# Nanobody variants against PhoU

The target was the phosphate-specific transport system accessory protein PhoU from Sneathia.

Target sequence: MREKYDEKLNLLNDNLVKMGEMVKEQIANTIRILENQDKEIAKEILQNENDINSMEKNIERLCLNLILHEQPVAKDLRTISSAFKMIIDLERIGDHATDISEIILETKKTLKNIENFKNFIAMSNKTTEMITNSINAYINKDINLANLVIKSDDVVDDLFEKIKKEMIHLIKDTDEDGEKIIEDLLIAKYFERIGDHSVNIAEWAIFSITGEHKNSKIL

Starting nanobody, numbered sequentially along the chain: QLQLVETGGGLVKPGGSLRLSCVVSGFTYILRALAWVRQAPGKELEWVSTISRSRGEPYYEDSVRGRFTISTDNAKNTLYLQMSSLKPEDTAVYYCARAFPGGPFDIRGMYPWGQGTQVTVSS

A model of the two together, with the target as the first chain:
Amino acid sequence: MREKYDEKLNLLNDNLVKMGEMVKEQIANTIRILENQDKEIAKEILQNENDINSMEKNIERLCLNLILHEQPVAKDLRTISSAFKMIIDLERIGDHATDISEIILETKKTLKNIENFKNFIAMSNKTTEMITNSINAYINKDINLANLVIKSDDVVDDLFEKIKKEMIHLIKDTDEDGEKIIEDLLIAKYFERIGDHSVNIAEWAIFSITGEHKNSKIL
Amino acid sequence: QLQLVETGGGLVKPGGSLRLSCVVSGFTYILRALAWVRQAPGKELEWVSTISRSRGEPYYEDSVRGRFTISTDNAKNTLYLQMSSLKPEDTAVYYCARAFPGGPFDIRGMYPWGQGTQVTVSS
Repeated sequence: MREKYDEKLNLLNDNLVKMGEMVKEQIANTIRILENQDKEIAKEILQNENDINSMEKNIERLCLNLILHEQPVAKDLRTISSAFKMIIDLERIGDHATDISEIILETKKTLKNIENFKNFIAMSNKTTEMITNSINAYINKDINLANLVIKSDDVVDDLFEKIKKEMIHLIKDTDEDGEKIIEDLLIAKYFERIGDHSVNIAEWAIFSITGEHKNSKIL
Repeated sequence: QLQLVETGGGLVKPGGSLRLSCVVSGFTYILRALAWVRQAPGKELEWVSTISRSRGEPYYEDSVRGRFTISTDNAKNTLYLQMSSLKPEDTAVYYCARAFPGGPFDIRGMYPWGQGTQVTVSS
């Protein structure tokens, strides 16, 4: 009726969804702090980072336990190996989201003084969508959804290039606030890295389905 | 405003030791990682070491691993680099910089920087 292996796989999938929600919360915090900054939200951001790191360790242990005790082969090994790789990218997304928040809080950026507010909102929304879709592609073995995530990164890359061009133009027209320009470029770059990591997760979802990673057969 | 001030540079013979200090001030909410970066005469900037303040987790460039030790004293907001077995090729200006855990060795993402302190290893 019910197998212990299937129970552990369901737990693995549940934990991946939870880790994704924690990471998306950290991305949402990058925008939330533009409206309201204080010690309590900074404490919440640090707690969320700790929770993400703890969830990574929990999922890592579950993957290793599955490998050691169930001795999975072929498709099952790809499933567990993909999850093991995906949590590395999820943790890095959490790190980058926290880096963005750290820049915003320390440099006191607000809705009124952040030059690229609309573009940062768009990057936040797109990367959140990509994370959700990449995890769902893995869970549901949905190769079309994984490929959509990979293509969707073009939107994040285009937003980054737009911000970079605008910042280069701003440097030419003014001598002041070079630090502000650098700060906004760092924020944009960390959003672009979040997009890259979301693509990596989708590529591991494809590997779990096909045994191919970046068009190279591995298993 | 986040400020970093390096001290402890000087002249030392090959095989000698030196401890660099970086006093950090002016952060308000979050400061998660600090790094050492060096520039030898006529050379590009080279990442040396990074430490996460929250976990105390150090990272080292391969050529200094085993010879240099990065540490923090969070009560004093001070970053240290204990250098031992110094070689002439370690001669450089050493900078303290704020780093980020998402890119712990990515110099392009480090901001702000200290003024630097000169280390000279010469007989």

Every structure and binding effect described here was computed rather than measured.

Trial 1. The nanobody variant R32K with F100Y was annotated as lowering predicted affinity. In the starting design, R32 in CDR1 formed salt bridges with target E49, D99 and E102, while F100 in CDR3 rested against target D99, E102 and I103. The variant could not be placed reliably. Lysine may span those acids less well than arginine, but neither substitution was tested alone.

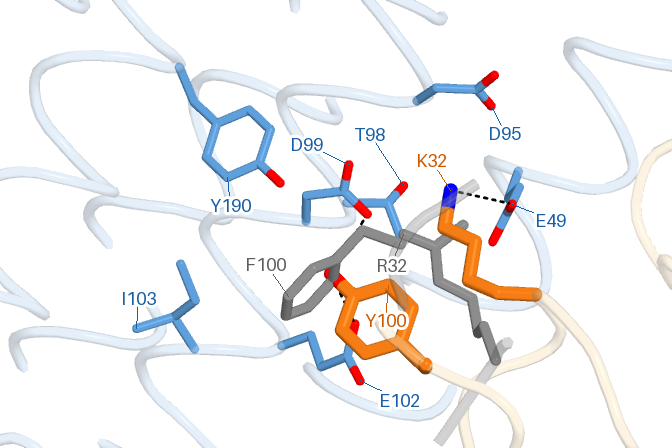
R32K and F100Y near target E49, D99, E102 and I103, with old side chains gray, new ones orange and target residues blue. Each close-up shows one of several predicted models, with close polar atoms joined by dashes; a bond that most other predictions lack is treated as absent in the text.

Trial 2. The R98Y and D106Q variant looked like a worse binder than the incumbent in the prediction. Both CDR3 residues had made salt bridges, R98 to target E102 and D106 to target R193. The new contacts were uncertain, but neutral side chains cannot keep either charge pair, which plausibly explained the decline.

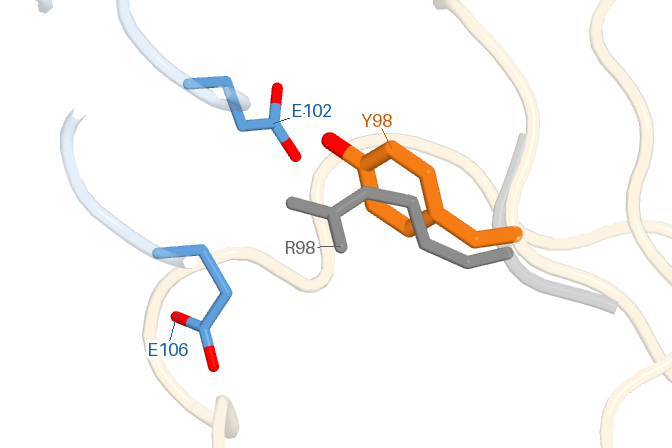
R98Y, overlaid on the earlier pose, beside target E102 and E106.

Trial 3. I'd call I30H a predicted loser for binding the target. I30 in CDR1 had nestled against target A42, L46, E102 and L105. No dependable binding geometry emerged with histidine, whose polar ring probably suited this largely hydrophobic helical patch less well.

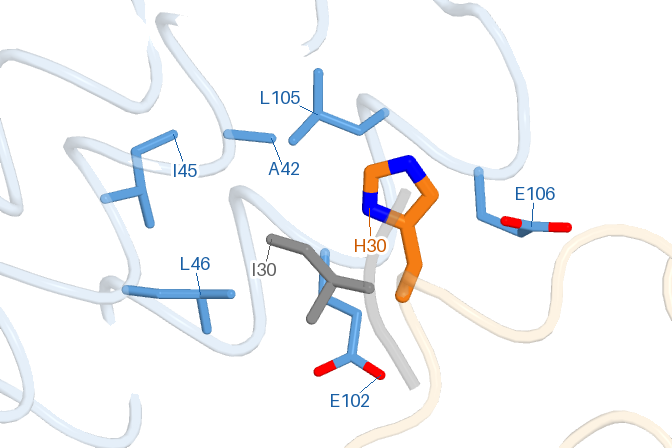
I30H, overlaid on the earlier pose, among target A42, I45, L46 and L105.

Trial 4. Consider R32S with Y111D. Relative to the incumbent, computed affinity was lowered. Serine lacks the reach and charge behind R32's salt bridges, and aspartate replaced a CDR3 tyrosine that had hydrogen-bonded to target E183, risking repulsion between acids. Either could have mattered, and the variant's placement remained unresolved.

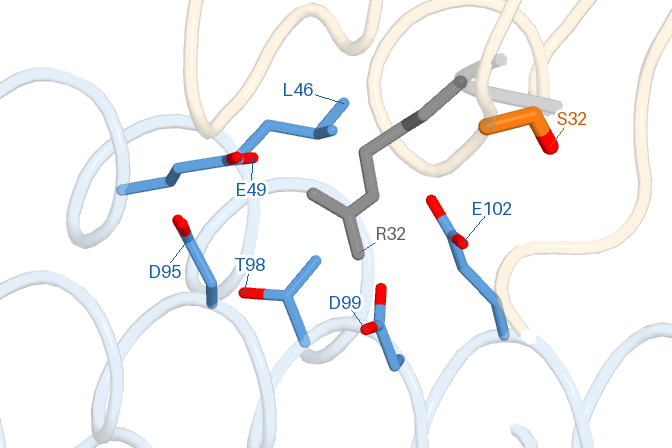
R32S with target L46, E49, T98, D99 and E102.

Trial 5. Incorporating R98T was predicted to reduce affinity. This isolated the binder arginine that had lain against target E102 and paired with its charge. Threonine's contacts could not be established, but the result suggested that the position benefited from a long, positive side chain.

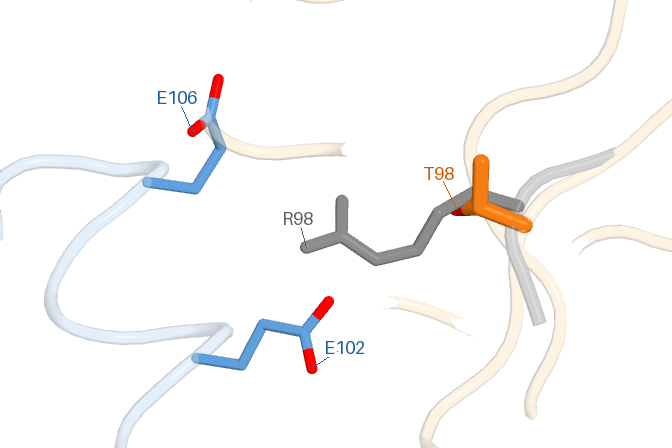
R98T, overlaid on the earlier pose, near target E102 and E106.

Trial 6. For F100R, the computed call was worse. The binder's phenylalanine had covered target D99, E102 and I103, and the arginine variant found no convincing fit. Nearby acids might seem to invite a positive charge, yet this spot apparently preferred a nonpolar ring. The starting design remained the incumbent.

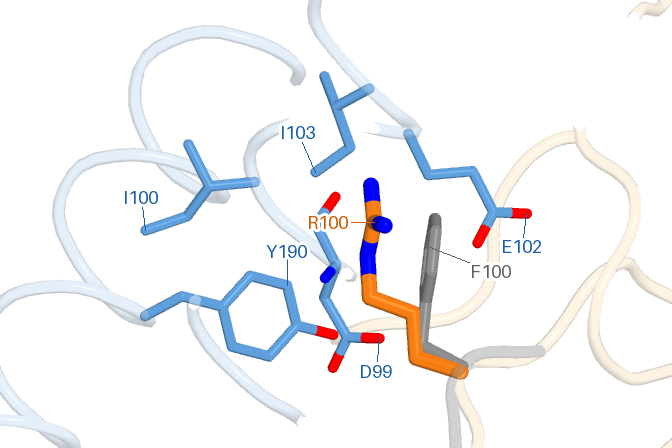
F100R, overlaid on the earlier pose, with target D99, E102, I103 and Y190.

Trial 7. Variant R55K with P58I was annotated as enhancing predicted affinity. Neither original CDR2 residue had touched the target consistently. K55 now formed salt bridges with target E91 and D95, despite the like charge of target R92 nearby, while I58 still made no lasting contact. The bridges offered a likely explanation, although replacing proline could also have altered the loop. Both substitutions were carried forward.

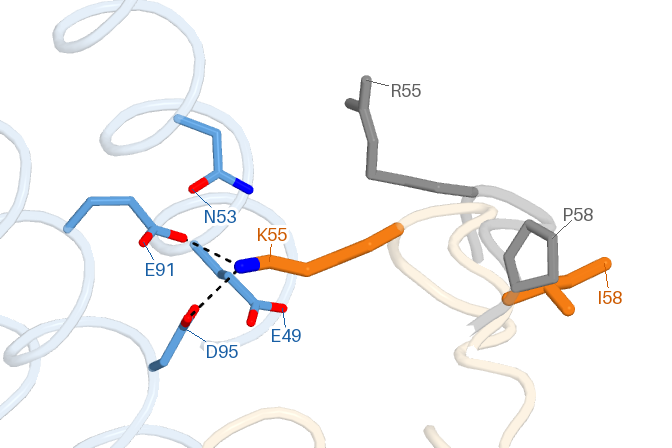
R55K and P58I with target E49, N53, E91 and D95.

Trial 8. The D106T variant looked like a weaker binder than the new incumbent when modelled. Binder D106 had by now paired with both K189 and R193 on the target. Threonine gave no trustworthy arrangement, and I would infer that this basic patch favored a negative partner.

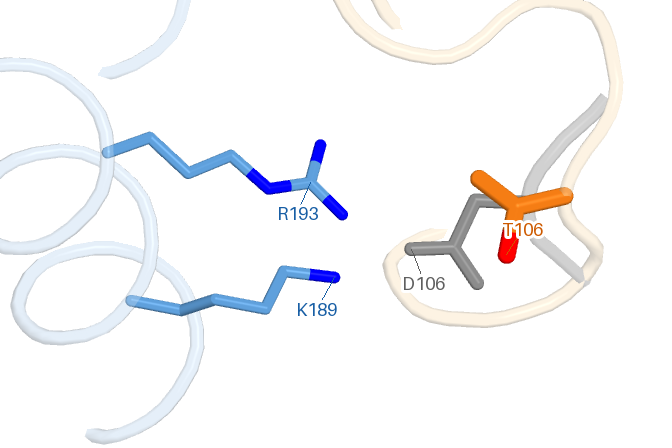
D106T, overlaid on the earlier pose, beside target K189 and R193.

Trial 9. I'd call Y29F with R98G a predicted loser by a wide margin. Y29 in CDR1 had leaned on target D38, K39, A42 and L105. Phenylalanine kept the ring without its hydroxyl, while glycine removed the side chain bridging to target E102. The latter loss echoed trial 5, but the new contacts were unclear and the two effects could not be separated.

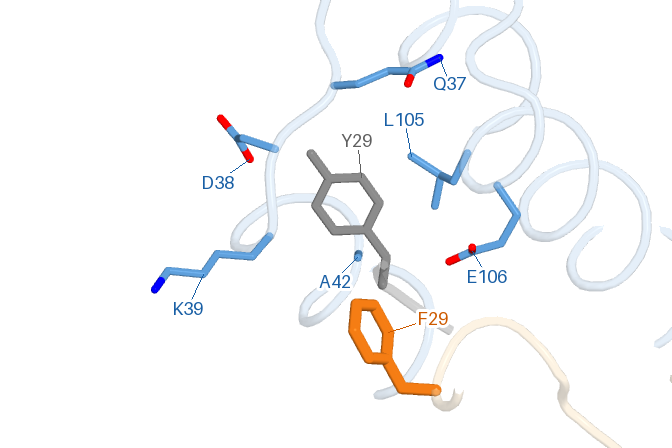
Y29F, overlaid on the earlier pose, near target D38, K39, A42 and L105.

Trial 10. Consider T28Y. Expected affinity fell far below the incumbent's. T28 in CDR1 had made a backbone hydrogen bond with target E106. Tyrosine could in principle keep such a bond, so that contact alone did not explain the drop. The larger ring may have crowded the loop, though there was no reliable structure to confirm it.

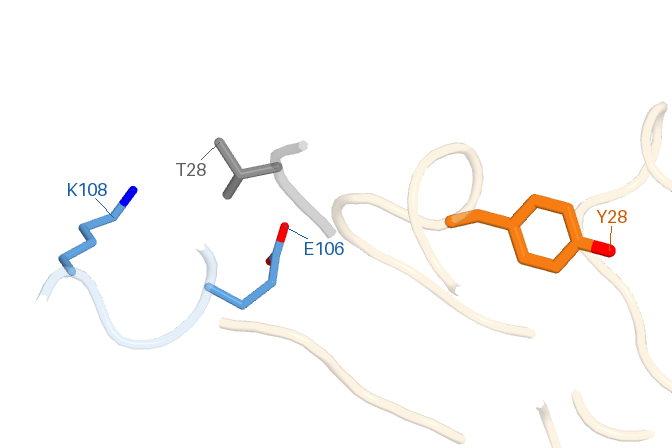
T28Y, overlaid on the earlier pose, beside target E106 and K108.

Trial 11. Incorporating F100T and G102E was predicted to reduce affinity sharply. Binder F100 had contacted target D99, E102, I103 and Y190, and the backbone of binder G102 had hydrogen-bonded to target D99. How the variant would sit was uncertain. Threonine offered less packing surface, and glutamate brought bulk and negative charge toward an acid, so both may have contributed.

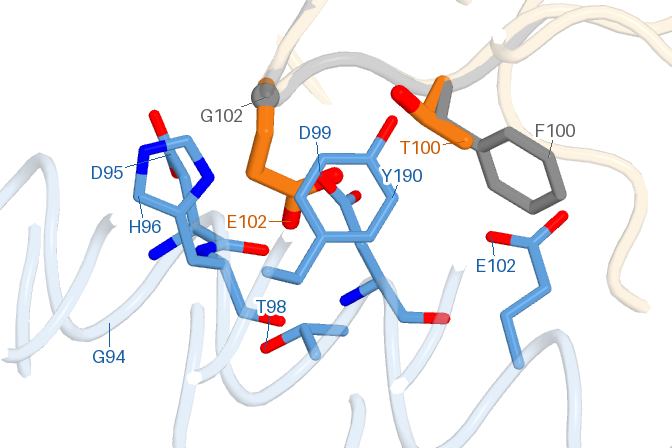
F100T and G102E, overlaid on the earlier pose, with target D95, D99, E102 and Y190.

Trial 12. For Y29K with Y111D, the modelled call was far worse. Y29 had lain against a target patch including K39 and L105, while Y111 in this incumbent touched and hydrogen-bonded to target E179. The variant had no well-defined placement. Each substitution removed a ring and potentially put like charges together, and either might have been costly.

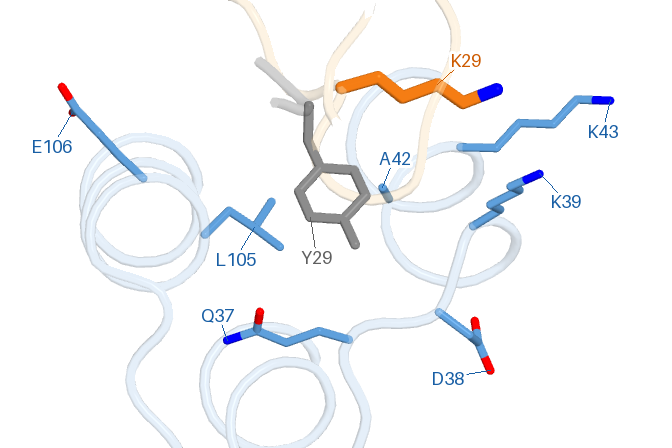
Y29K among target D38, K39, A42 and L105.

Trial 13. Variant F27H with G103I was annotated as affinity-enhancing in the prediction. Binder position 27 in CDR1 only grazed target E106, before and after. In CDR3, G103 had just brushed target D99 and R193, whereas isoleucine settled against target Y190 and R193. Elsewhere, binder T28 lost its backbone bond with target E106, Y29 its contact with target D38, and D106 its bridge to target K189. The added packing may have outweighed these losses, though a contribution from F27H could not be excluded. Both substitutions entered the incumbent.

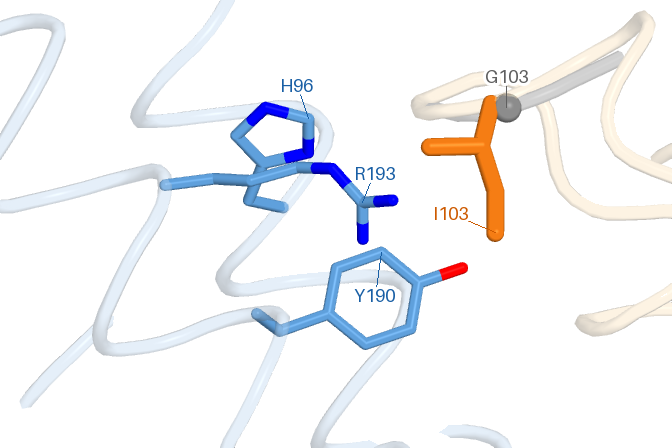
G103I with target H96, Y190 and R193.

Trial 14. The F100R and I103W variant looked like a much poorer binder than the incumbent in the calculation. It gave up the phenylalanine lying on target D99, E102 and I103, and put a bulky indole where the binder's isoleucine had met target Y190 and R193. No credible geometry resulted. Because F100R had already fared poorly alone, this said little about tryptophan.

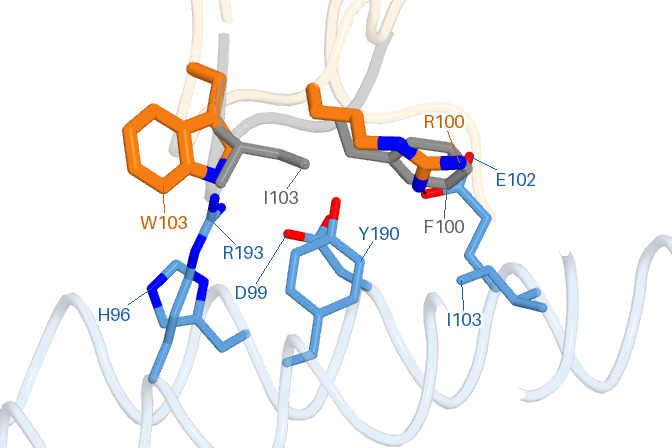
F100R and I103W with target D99, E102, I103, Y190 and R193.

Trial 15. I'd call the binder substitution I103E a big predicted winner. Where isoleucine had simply pressed against target Y190 and R193, glutamate lay along target H96 and Y190 and formed salt bridges with target K189 and R193. Binder D106 also regained its bridge to target K189. Glutamate's methylenes probably preserved useful packing while its carboxylate complemented the basic patch. This variant became the incumbent.

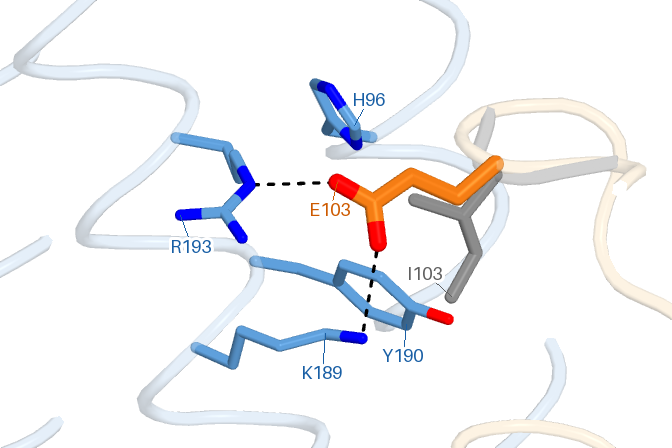
I103E among target H96, K189, Y190 and R193.

Trial 16. Consider K55Y with D106E. Relative to the incumbent, predicted affinity was greatly lowered. K55 had bridged to target E91 and D95, and D106 to target K189. Tyrosine removed the positive charge, while glutamate kept the negative one on a longer arm. Losing lysine's bridges seemed a plausible cause, but the variant's contacts were unresolved and neither substitution was isolated.

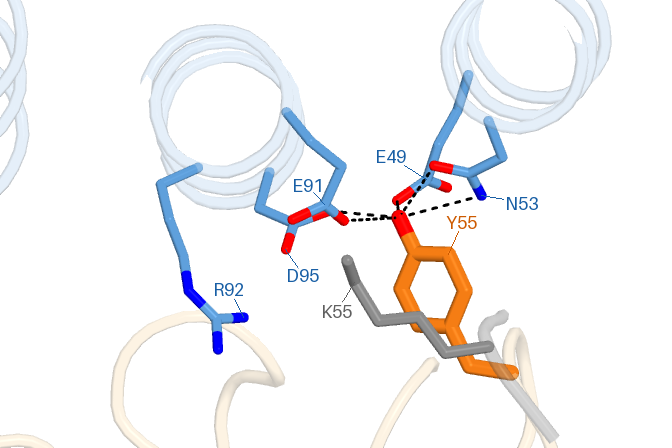
K55Y near target E91, R92 and D95.

The best design overall came from trial 15. It carried F27H, R55K, P58I and G103E relative to the start, was predicted to bind far better, and had a confidently modelled interface.

Final sequence: QLQLVETGGGLVKPGGSLRLSCVVSGHTYILRALAWVRQAPGKELEWVSTISRSKGEIYYEDSVRGRFTISTDNAKNTLYLQMSSLKPEDTAVYYCARAFPGEPFDIRGMYPWGQGTQVTVSS

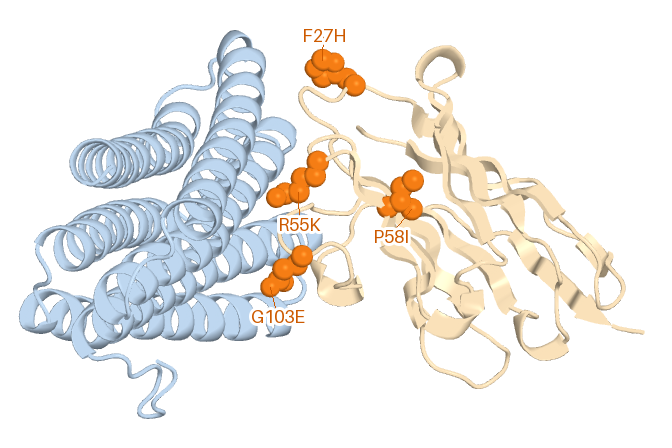
The final complex, with the target pale blue, the binder pale orange and side chains that differ from the start as orange spheres.

So what did this target want? The predictions favored matching charges across its helices. On the acidic side, that meant binder R32 against target E49, D99 and E102, R98 against target E102, and K55 against target E91 and D95, although K55 was only introduced alongside I58. On the basic side, around target K189 and R193, they favored aspartate at binder position 106 and glutamate at 103, the clearest gain from a single substitution.

Around those charges, the predictions favored nonpolar packing from I30 and F100 and a compact threonine at binder position 28. They also supported keeping the binder's aromatic Y29 and Y111 and its small G102, on evidence from paired substitutions only. What they discouraged was neutralizing the salt-bridging residues, putting polar or charged groups at binder positions 30 and 100, and adding a large ring at 28.